The target was a Suppressor of fused-like domain-containing protein from Bacilli. Its site combined a stretch of beta strands with neighbouring helices and loops, and offered a mixture of hydrophobic and charged side chains.

Target sequence: MEYDKKETARKLLDDVGGTPRVYVFKDESGKEIDIFCGADSPIEHVSSYSTVGLSDYTLNKKIDDKSLRAEIIGSTDSRNDLFPNIISDCAFKVMDGSSPCIPGTVFLNAIDNYYLDFNMKHMLLTIPFLWELHDLEFDHEYVTWLFAVPISESEYHFFVENGYQKLEMLFEKKQIDIYDLNRSPVV

The starting design was a minibinder of 66 residues: MIEKTEEERKRNGKPAVEANGKQVSRERALKIANGEGTEEEREEAIEILKALEKRAKERFEELILN

In silico complex, binder last:
């Protein structure tokens, strides 16, 4: 099967669900990114947002002779209606080469640019843990999803000093409310 | 904390939507609708947001059909 953006959108509908919409964002150079939204998924009053087509930008990695491509997904309280804008900014940094798109990538100030008074300031890319979003496999590519986790300034500094795995352990141990952009930091 | 420059803030991608001959981003429309603008500006922002929502539903349908 050849890579097809429709298959990415279909998978998001099937695996994430919700009431679907796709917002289109454009940067100043005229590049566009589609942001899928599933309202009330995984639970009521939470909305989930994923890039659709970020994987068109080659990541220059291969697994079993197939190119690895990535999409970004995140979920938040539905009242945080600027979240798709936040995700699109992260996507544009990947698309213009300013940022890698791998687990452990931090988009500094991604949240702070839109919500000045929230404890969460940045977005950290992790492997998915809210849904079982299995890779899409095509003849020459894999498409994988990375989960964008809101983190605070102190959590970012902890990550830099201690690494991704130690921070992830604290998130699990403390059972953070990942949907709350003003949640208490774990450190 | 690393302080952002004005230019770093301007480089973030933002959609542009016309309202009454002016381009208004989704971000700006939401802020105005939530109280950052005059009452007249708020009415315009709400109409922009309705148009964006309608377009978002149409875009999803376009993607799965093609």
């Amino acid at each position: 099967m050849e890579y097809d953006k429709k298959e990415t959108a279909r998978k998001l509908l099937d695996d994430v669900g919700g009431t679907p919409r796709v917002y289109v964002f454009k940067d100043e150079s005229g590049k566009e990114i589609d942001i899928f939204c599933g309202a009330d998924s995984p639970i009521e009053h939470v909305s989930s947002y994923s890039t659709v087509g970020l994987s068109d930008y080659t990541l220059n990695k291969k697994i079993d002779d197939k190119s690895l491509r990535a999409e970004i997904i995140g979920s938040t309280d539905s009242r945080n209606d600027l979240f798709p804008n936040i995700i699109s900014d992260c996507a544009f940094k990947v698309m213009d080469g300013s940022s890698p798109c791998i687990p452990g990538t931090v988009f500094l100030n991604a949240i702070d640019n839109y919500y000045l008074d929230f404890n969460m300031k940045h977005m950290l890319l992790t492997i998915p843990f809210l849904w079982e979003l299995h890779d899409l496999e095509f003849d020459h590519e894999y498409v994988t999803w990375l989960f964008a986790v809101p983190i605070s300034e102190s959590e970012y500094h902890f990550f830099v000093e201690n690494g991704y795995q130690k921070l992830e352990m604290l998130f699990e141990k403390k059972q953070i409310d990942i949907y709350d952009l003003n949640r208490s930091p774990v450190v | 904390m690393i302080e952002k420059t004005e230019e770093e803030r301007k480089r973030n991608g933002k959609p542009a939507v016309e309202a009454n001959g002016k381009q208004v981003s989704r971000e700006r429309a939401l802020k105005i609708a939530n109280g950052e603008g005059t009452e007249e500006e708020r009415e315009e922002a709400i109409e922009i947001l309705k148009a964006l929502e309608k377009r978002a539903k149409e875009r999803f349908e376009e993607l799965i059909l093609n």

All structures and changes in binding described here were computed, and none was confirmed by measurement. Each edit was made on the running best, initially the starting design, and compared with it.

Trial 1 put serine in place of Ile64, which lay in the binder's third helix against the target's Ala9. As a result, much of the predicted affinity was lost, and the edit was discarded. The variant could not be placed on the target with confidence. A small polar side chain probably could not cover the surface around Ala9 as the hydrophobic isoleucine had.

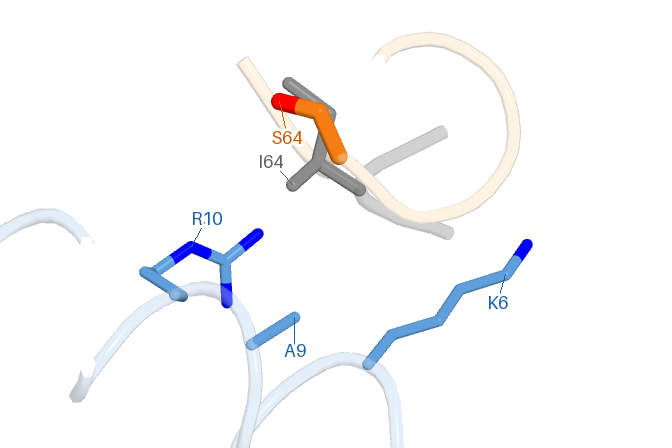
Serine in place of Ile64 near target Lys6, Ala9 and Arg10, with the old side chain gray, the new one orange and target residues blue. Only one of the repeated predictions is pictured each time, with dashes for its possible hydrogen bonds; the text goes by what most predictions agree on, which may be fewer bonds.

Trial 2 tried glycine in place of Glu53, also in the third helix, which formed a salt bridge with the target's Arg21 and a hydrogen bond with its Tyr23. This was likely a poorer binder than the running best and was set aside. Its pose was uncertain, but glycine has no side chain for either interaction and tends to destabilize helices, so both effects may have contributed.

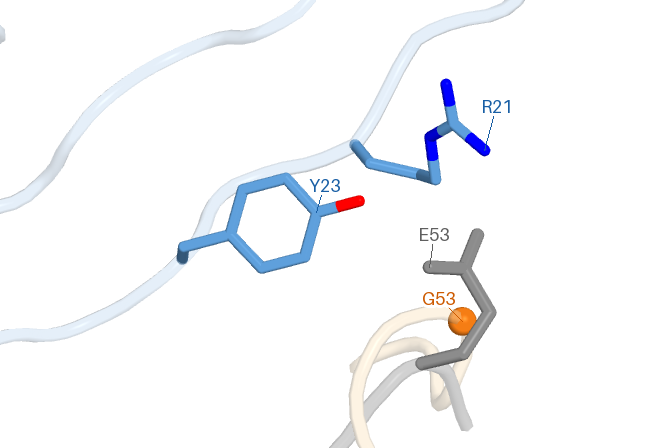
Glycine in place of Glu53 near target Arg21 and Tyr23, with the variant laid onto the earlier pose.

Trial 3 introduced arginine in place of Ala56. This third-helix alanine nestled against the target's Arg21 and Tyr23 and made a backbone hydrogen bond with its Val22. Under this edit, predicted affinity moved sharply downward, so alanine stayed. No reliable pose emerged. Where backbones approach this closely, a long side chain probably has no room, and this one would also bring positive charge near Arg21.

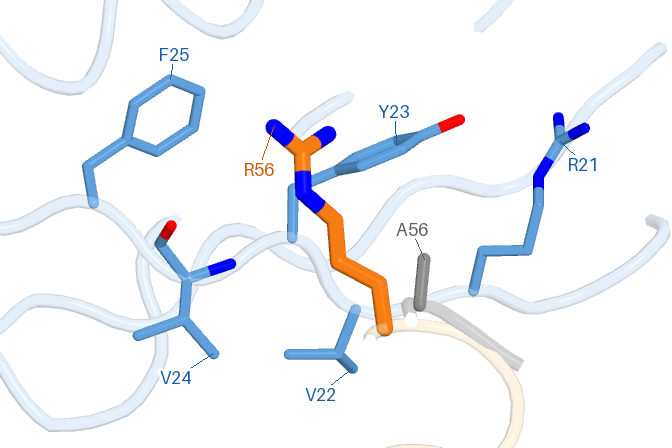
Arginine in place of Ala56 near target Arg21 to Phe25, with the variant laid onto the earlier pose.

Trial 4 placed tryptophan in place of Gln23, a residue of the binder's second strand with no lasting hold on the target. The edit left the design a stronger binder in the prediction, and it became the running best. The tryptophan lay against the target's Val24, Phe25, Lys26 and Glu32. Elsewhere, binder Lys14 gained a hydrogen bond to the backbone of target Asn113, and binder Pro15 met target Asp89 and Phe92. The broad ring probably helped by covering exposed strand surface, and may have settled the binder's loop against the target too.

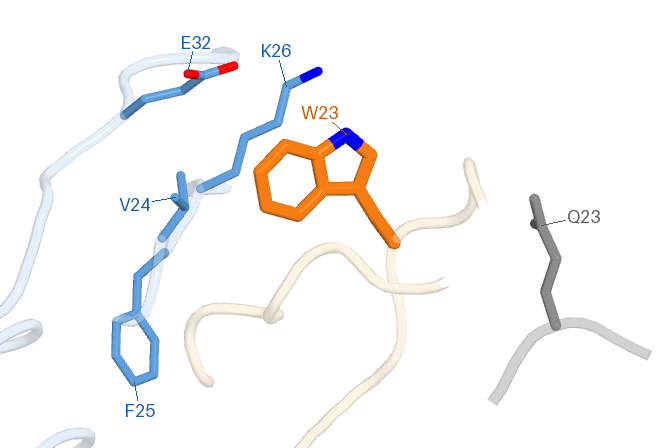
Tryptophan in place of Gln23 near target Val24, Phe25, Lys26 and Glu32, with the old binder laid onto the new pose.

Trial 5 used valine in place of Leu52, in the third helix, where the leucine made no consistent contact with the target. Predicted affinity was gained by a large margin, and the edit was carried forward with Trp23. The valine touched the target's Tyr23, and binder Glu18 formed a backbone hydrogen bond with target Val24. The shorter side chain may have let the binder sit more snugly along the target's strand.

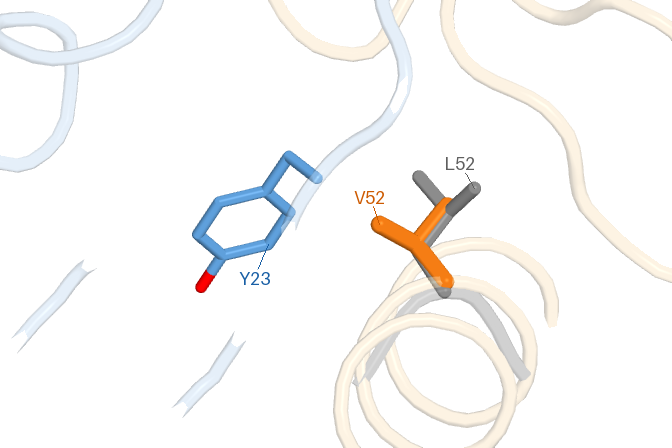
Valine in place of Leu52 beside target Tyr23.

Trial 6 put leucine in place of Lys4, in a loop near the binder's amino terminus that position 4 did not link to the target. This was likely a better binder than the running best, and it took over that role. The leucine made no lasting contact either. Binder Arg9 gained a hydrogen bond to the backbone of target Asp27, while the Glu18 backbone bond disappeared and binder Trp23 lost touch with target Val24 and Glu32. These mixed changes did not clearly explain the gain, which was presumably indirect.

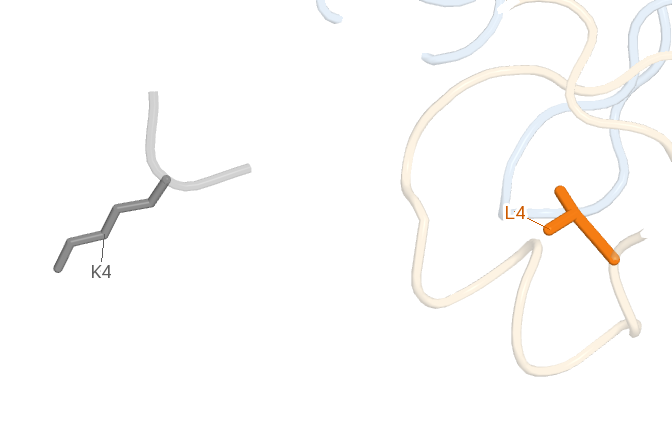
Leucine in place of Lys4, with the old binder laid onto the new pose and no target residue close enough to draw.

Trial 7 tested leucine in place of Arg9, in the first helix. The arginine rested against the target's Lys26, despite their like charges, and against its Glu28, and it hydrogen-bonded to the backbone of Asp27 and Glu28. Under this edit, predicted affinity hardly moved, and arginine was retained. Leucine touched target Lys26 and Asp27, and the backbone bond between binder Glu18 and target Val24 returned. Those contacts, with relief from charge repulsion, may have offset the lost hydrogen bonds.

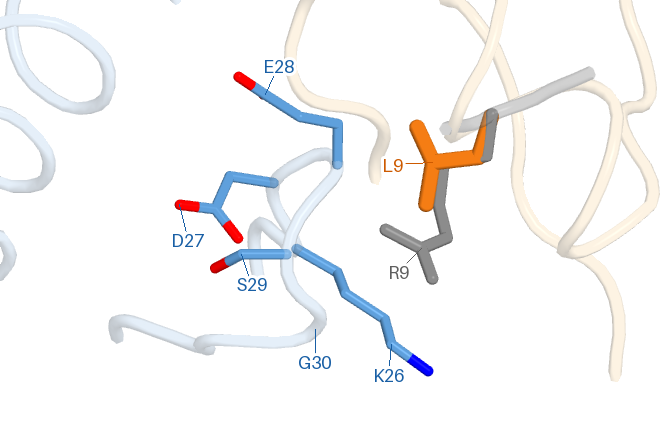
Leucine in place of Arg9 near target Lys26 to Gly30.

Trial 8 introduced histidine in place of Pro15, a loop residue lying against the target's Phe25, Asp89 and Phe92. The edit left a much weaker predicted binder and was rejected. Histidine still reached Asp89 and Phe92, hydrogen-bonded to Asp89 and touched target Asp27, but it lost Phe25. The new bond apparently could not replace the fit of proline's compact, nonpolar ring or its restraint on the loop.

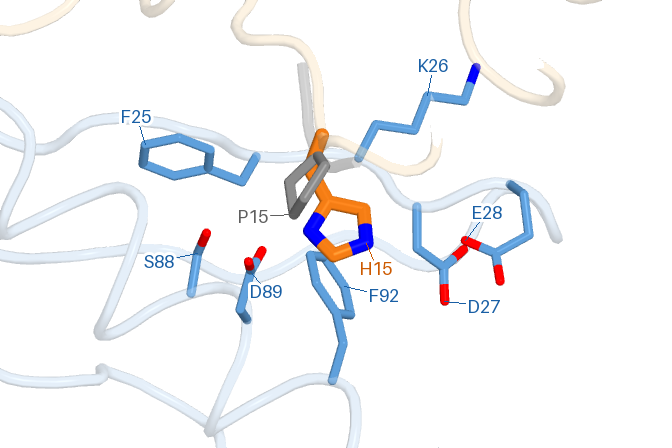
Histidine in place of Pro15 among target residues including Phe25, Asp27, Asp89 and Phe92.

Trial 9 tried alanine in place of the same Pro15, between the target's two phenylalanines. Predicted affinity was lost, though less than with histidine, and proline stayed. Alanine kept Phe25 but fell short of Asp89 and Phe92, while binder Trp23 regained target Val24 and Glu32. Together, the two variants suggested that this position needed to bridge both aromatic rings, perhaps from a rigid backbone.

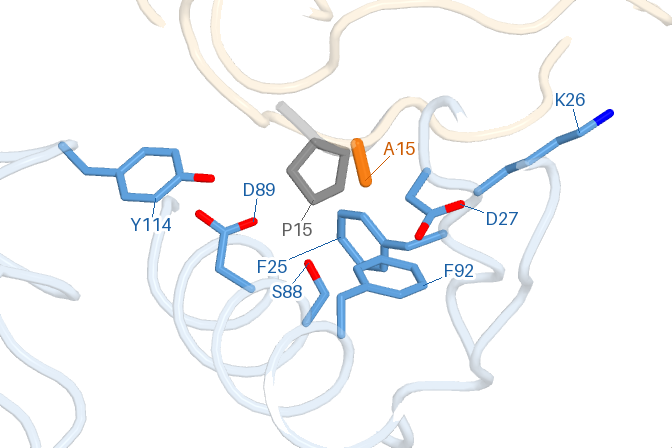
Alanine in place of Pro15 among target residues including Phe25, Asp89 and Phe92.

Trial 10 put lysine in place of Leu30, which sat in the second helix against the target's Asp81 and Leu82. This was likely a poorer binder than the running best and was not kept. Lysine held both contacts and added a salt bridge to Asp81, and binder Val17, Glu18 and Trp23 gained contacts along the target's strand. An exposed salt bridge often yields little, because both charges must shed water, and here it probably did not repay the weaker hydrophobic pairing with Leu82.

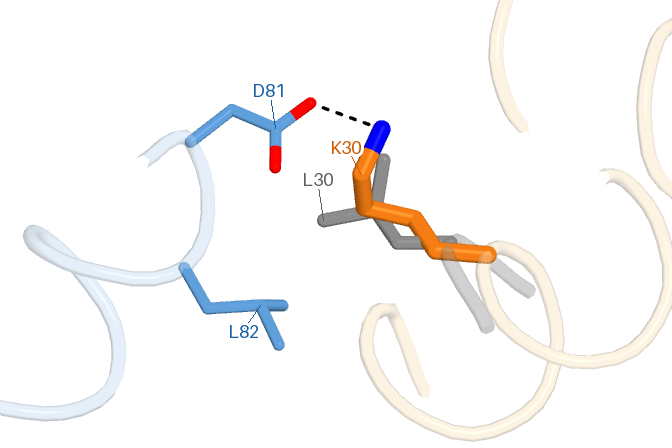
Lysine in place of Leu30 beside target Asp81 and Leu82.

Trial 11 used lysine in place of Arg28, a second-helix residue that did not regularly meet the target. Predicted affinity stayed about where it was, and the running best stood. Lysine also remained clear of the target, so the exchange preserved the charge and probably changed little else.

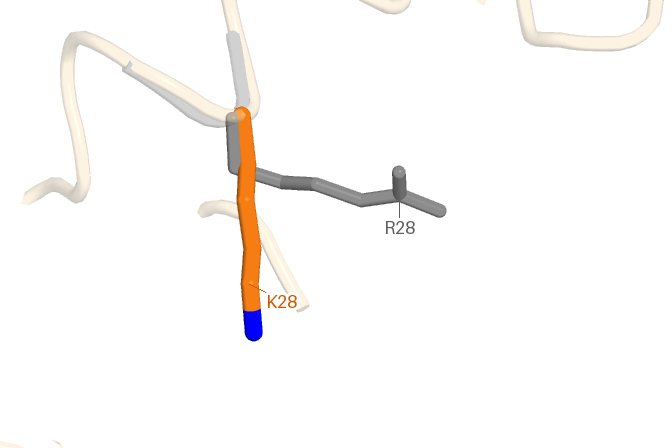
Lysine in place of Arg28, with no target residue close enough to draw.

Trial 12 tested lysine in place of Glu18, in the first strand, which only grazed the target's Val24 in the running best. The edit left a weaker binder by prediction and was dropped. Lysine brushed Val24 just as lightly, so the contacts offered no explanation. The reversed charge may have suited the surroundings less well.

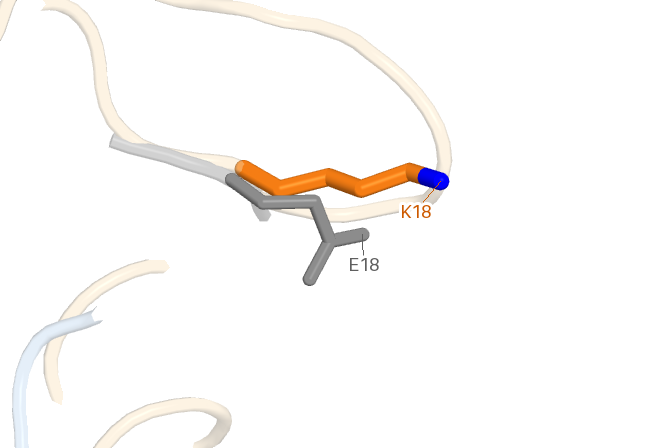
Lysine in place of Glu18, with no target residue close enough to draw.

Trial 13 introduced lysine in place of Glu27, which leaned from the second helix onto the target's Leu82 and Tyr114. Predicted affinity was lost as a result, and glutamate was retained. The new lysine kept both contacts and hydrogen-bonded to the backbone of target Asn113, but binder Lys14 lost its own bond there and its contact with Tyr114. The two lysines may have competed for one spot, with the newcomer displacing a useful interaction.

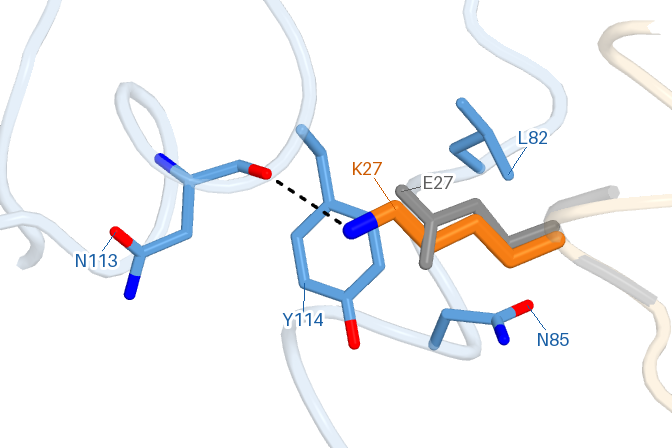
Lysine in place of Glu27 near target Leu82, Asn85, Asn113 and Tyr114.

Trial 14 put asparagine in place of Gly13, a loop residue in faint contact with the target's Glu28. The variant was likely on par with the running best and was not adopted. Asparagine made equally little contact. It can take many of the backbone shapes that glycine does, which may explain the tolerance.

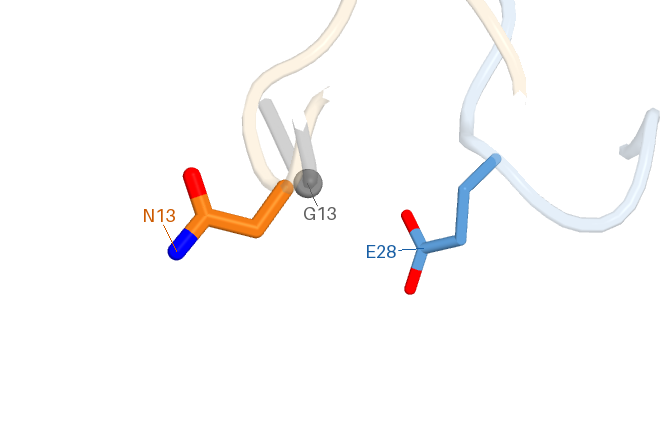
Asparagine in place of Gly13 near target Glu28.

Trial 15 tried aspartate in place of Glu36, a loop residue without a persistent partner on the target. Under this edit, computed affinity was essentially unchanged, so the running best remained. Aspartate found no partner either, and shortening an acidic side chain outside the interface probably mattered little.

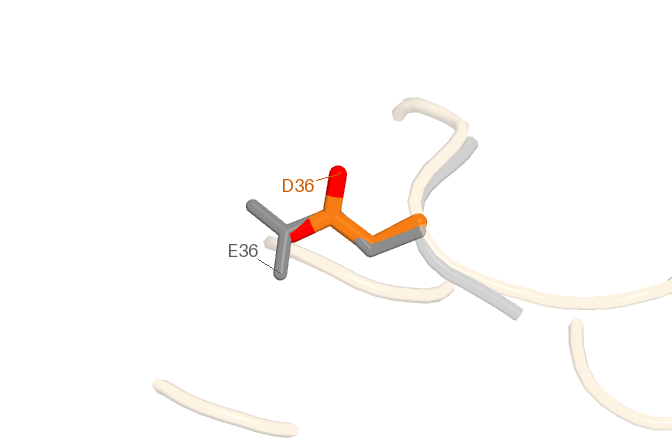
Aspartate in place of Glu36, with no target residue close enough to draw.

Trial 16 used lysine in place of Arg9, the residue that lay against the target's Lys26 and Glu28 and bonded to the backbone of Asp27 and Glu28. The edit left the binder weaker in the prediction and was discarded. Lysine kept the charge but formed no stable contact. Since uncharged leucine had been tolerated, what mattered here was probably staying against this target segment, which positive charge alone did not ensure.

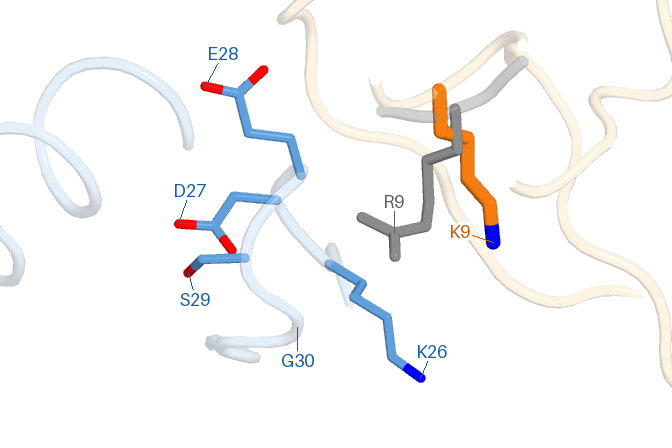
Lysine in place of Arg9 near target Lys26 to Gly30.

Trial 17 tested isoleucine in place of Lys31, a second-helix residue that skimmed the target's Leu82 and Tyr114. Predicted affinity was neither gained nor lost to any clear degree, and lysine stayed. Isoleucine did not settle against the target, so its hydrophobic surface was apparently too far away to help.

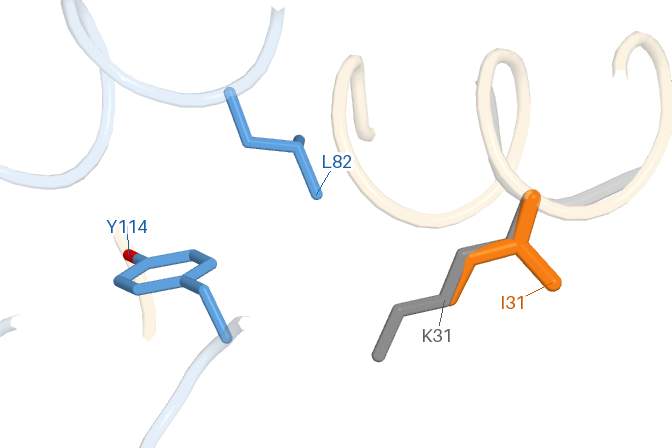
Isoleucine in place of Lys31 near target Leu82 and Tyr114.

The overall best was the design from trial 6, carrying leucine in place of Lys4, tryptophan in place of Gln23 and valine in place of Leu52. It was predicted to bind far better than the starting design, with a confidently modelled interface.

Final sequence: MIELTEEERKRNGKPAVEANGKWVSRERALKIANGEGTEEEREEAIEILKAVEKRAKERFEELILN

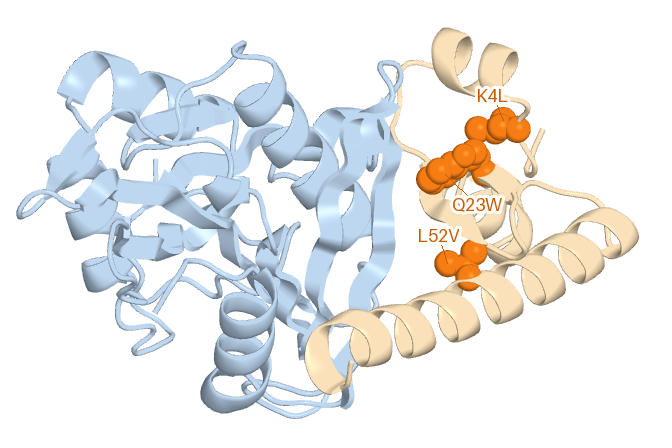
The final complex, with the target pale blue, the binder pale orange and the side chains that differ from the start as orange spheres.

Against this target, the predictions favored a close fit between the binder's third helix and the target's strand from Arg21 to Val24. That meant a compact valine at binder position 52 against Tyr23, a glutamate at 53 for Arg21 and Tyr23, a small alanine at 56, and a hydrophobic isoleucine at 64 over the helical Ala9. Binder Phe60 and Leu63 added hydrophobic contact and Arg59 paired with target Asp34, though none of these was varied.

Across the rest of the site, the predictions favored proline at binder position 15 between target Phe25 and Phe92, a broad aromatic ring at 23 against target Lys26, and leucine at 30 against target Leu82. Position 9 accepted arginine or leucine, both of which reached the target segment beginning at Lys26. Leucine was preferred at 4 for unclear reasons, while positions 13, 28, 31 and 36 tolerated the edits tried.

The predictions argued against bulk at 56, against shrinking the side chains at 15, 53 or 64, and against lysine at 9, 18, 27 or 30. They also warned against giving up a well-fitted nonpolar residue for a new hydrogen bond or salt bridge, a trade that lowered predicted affinity at both 15 and 30.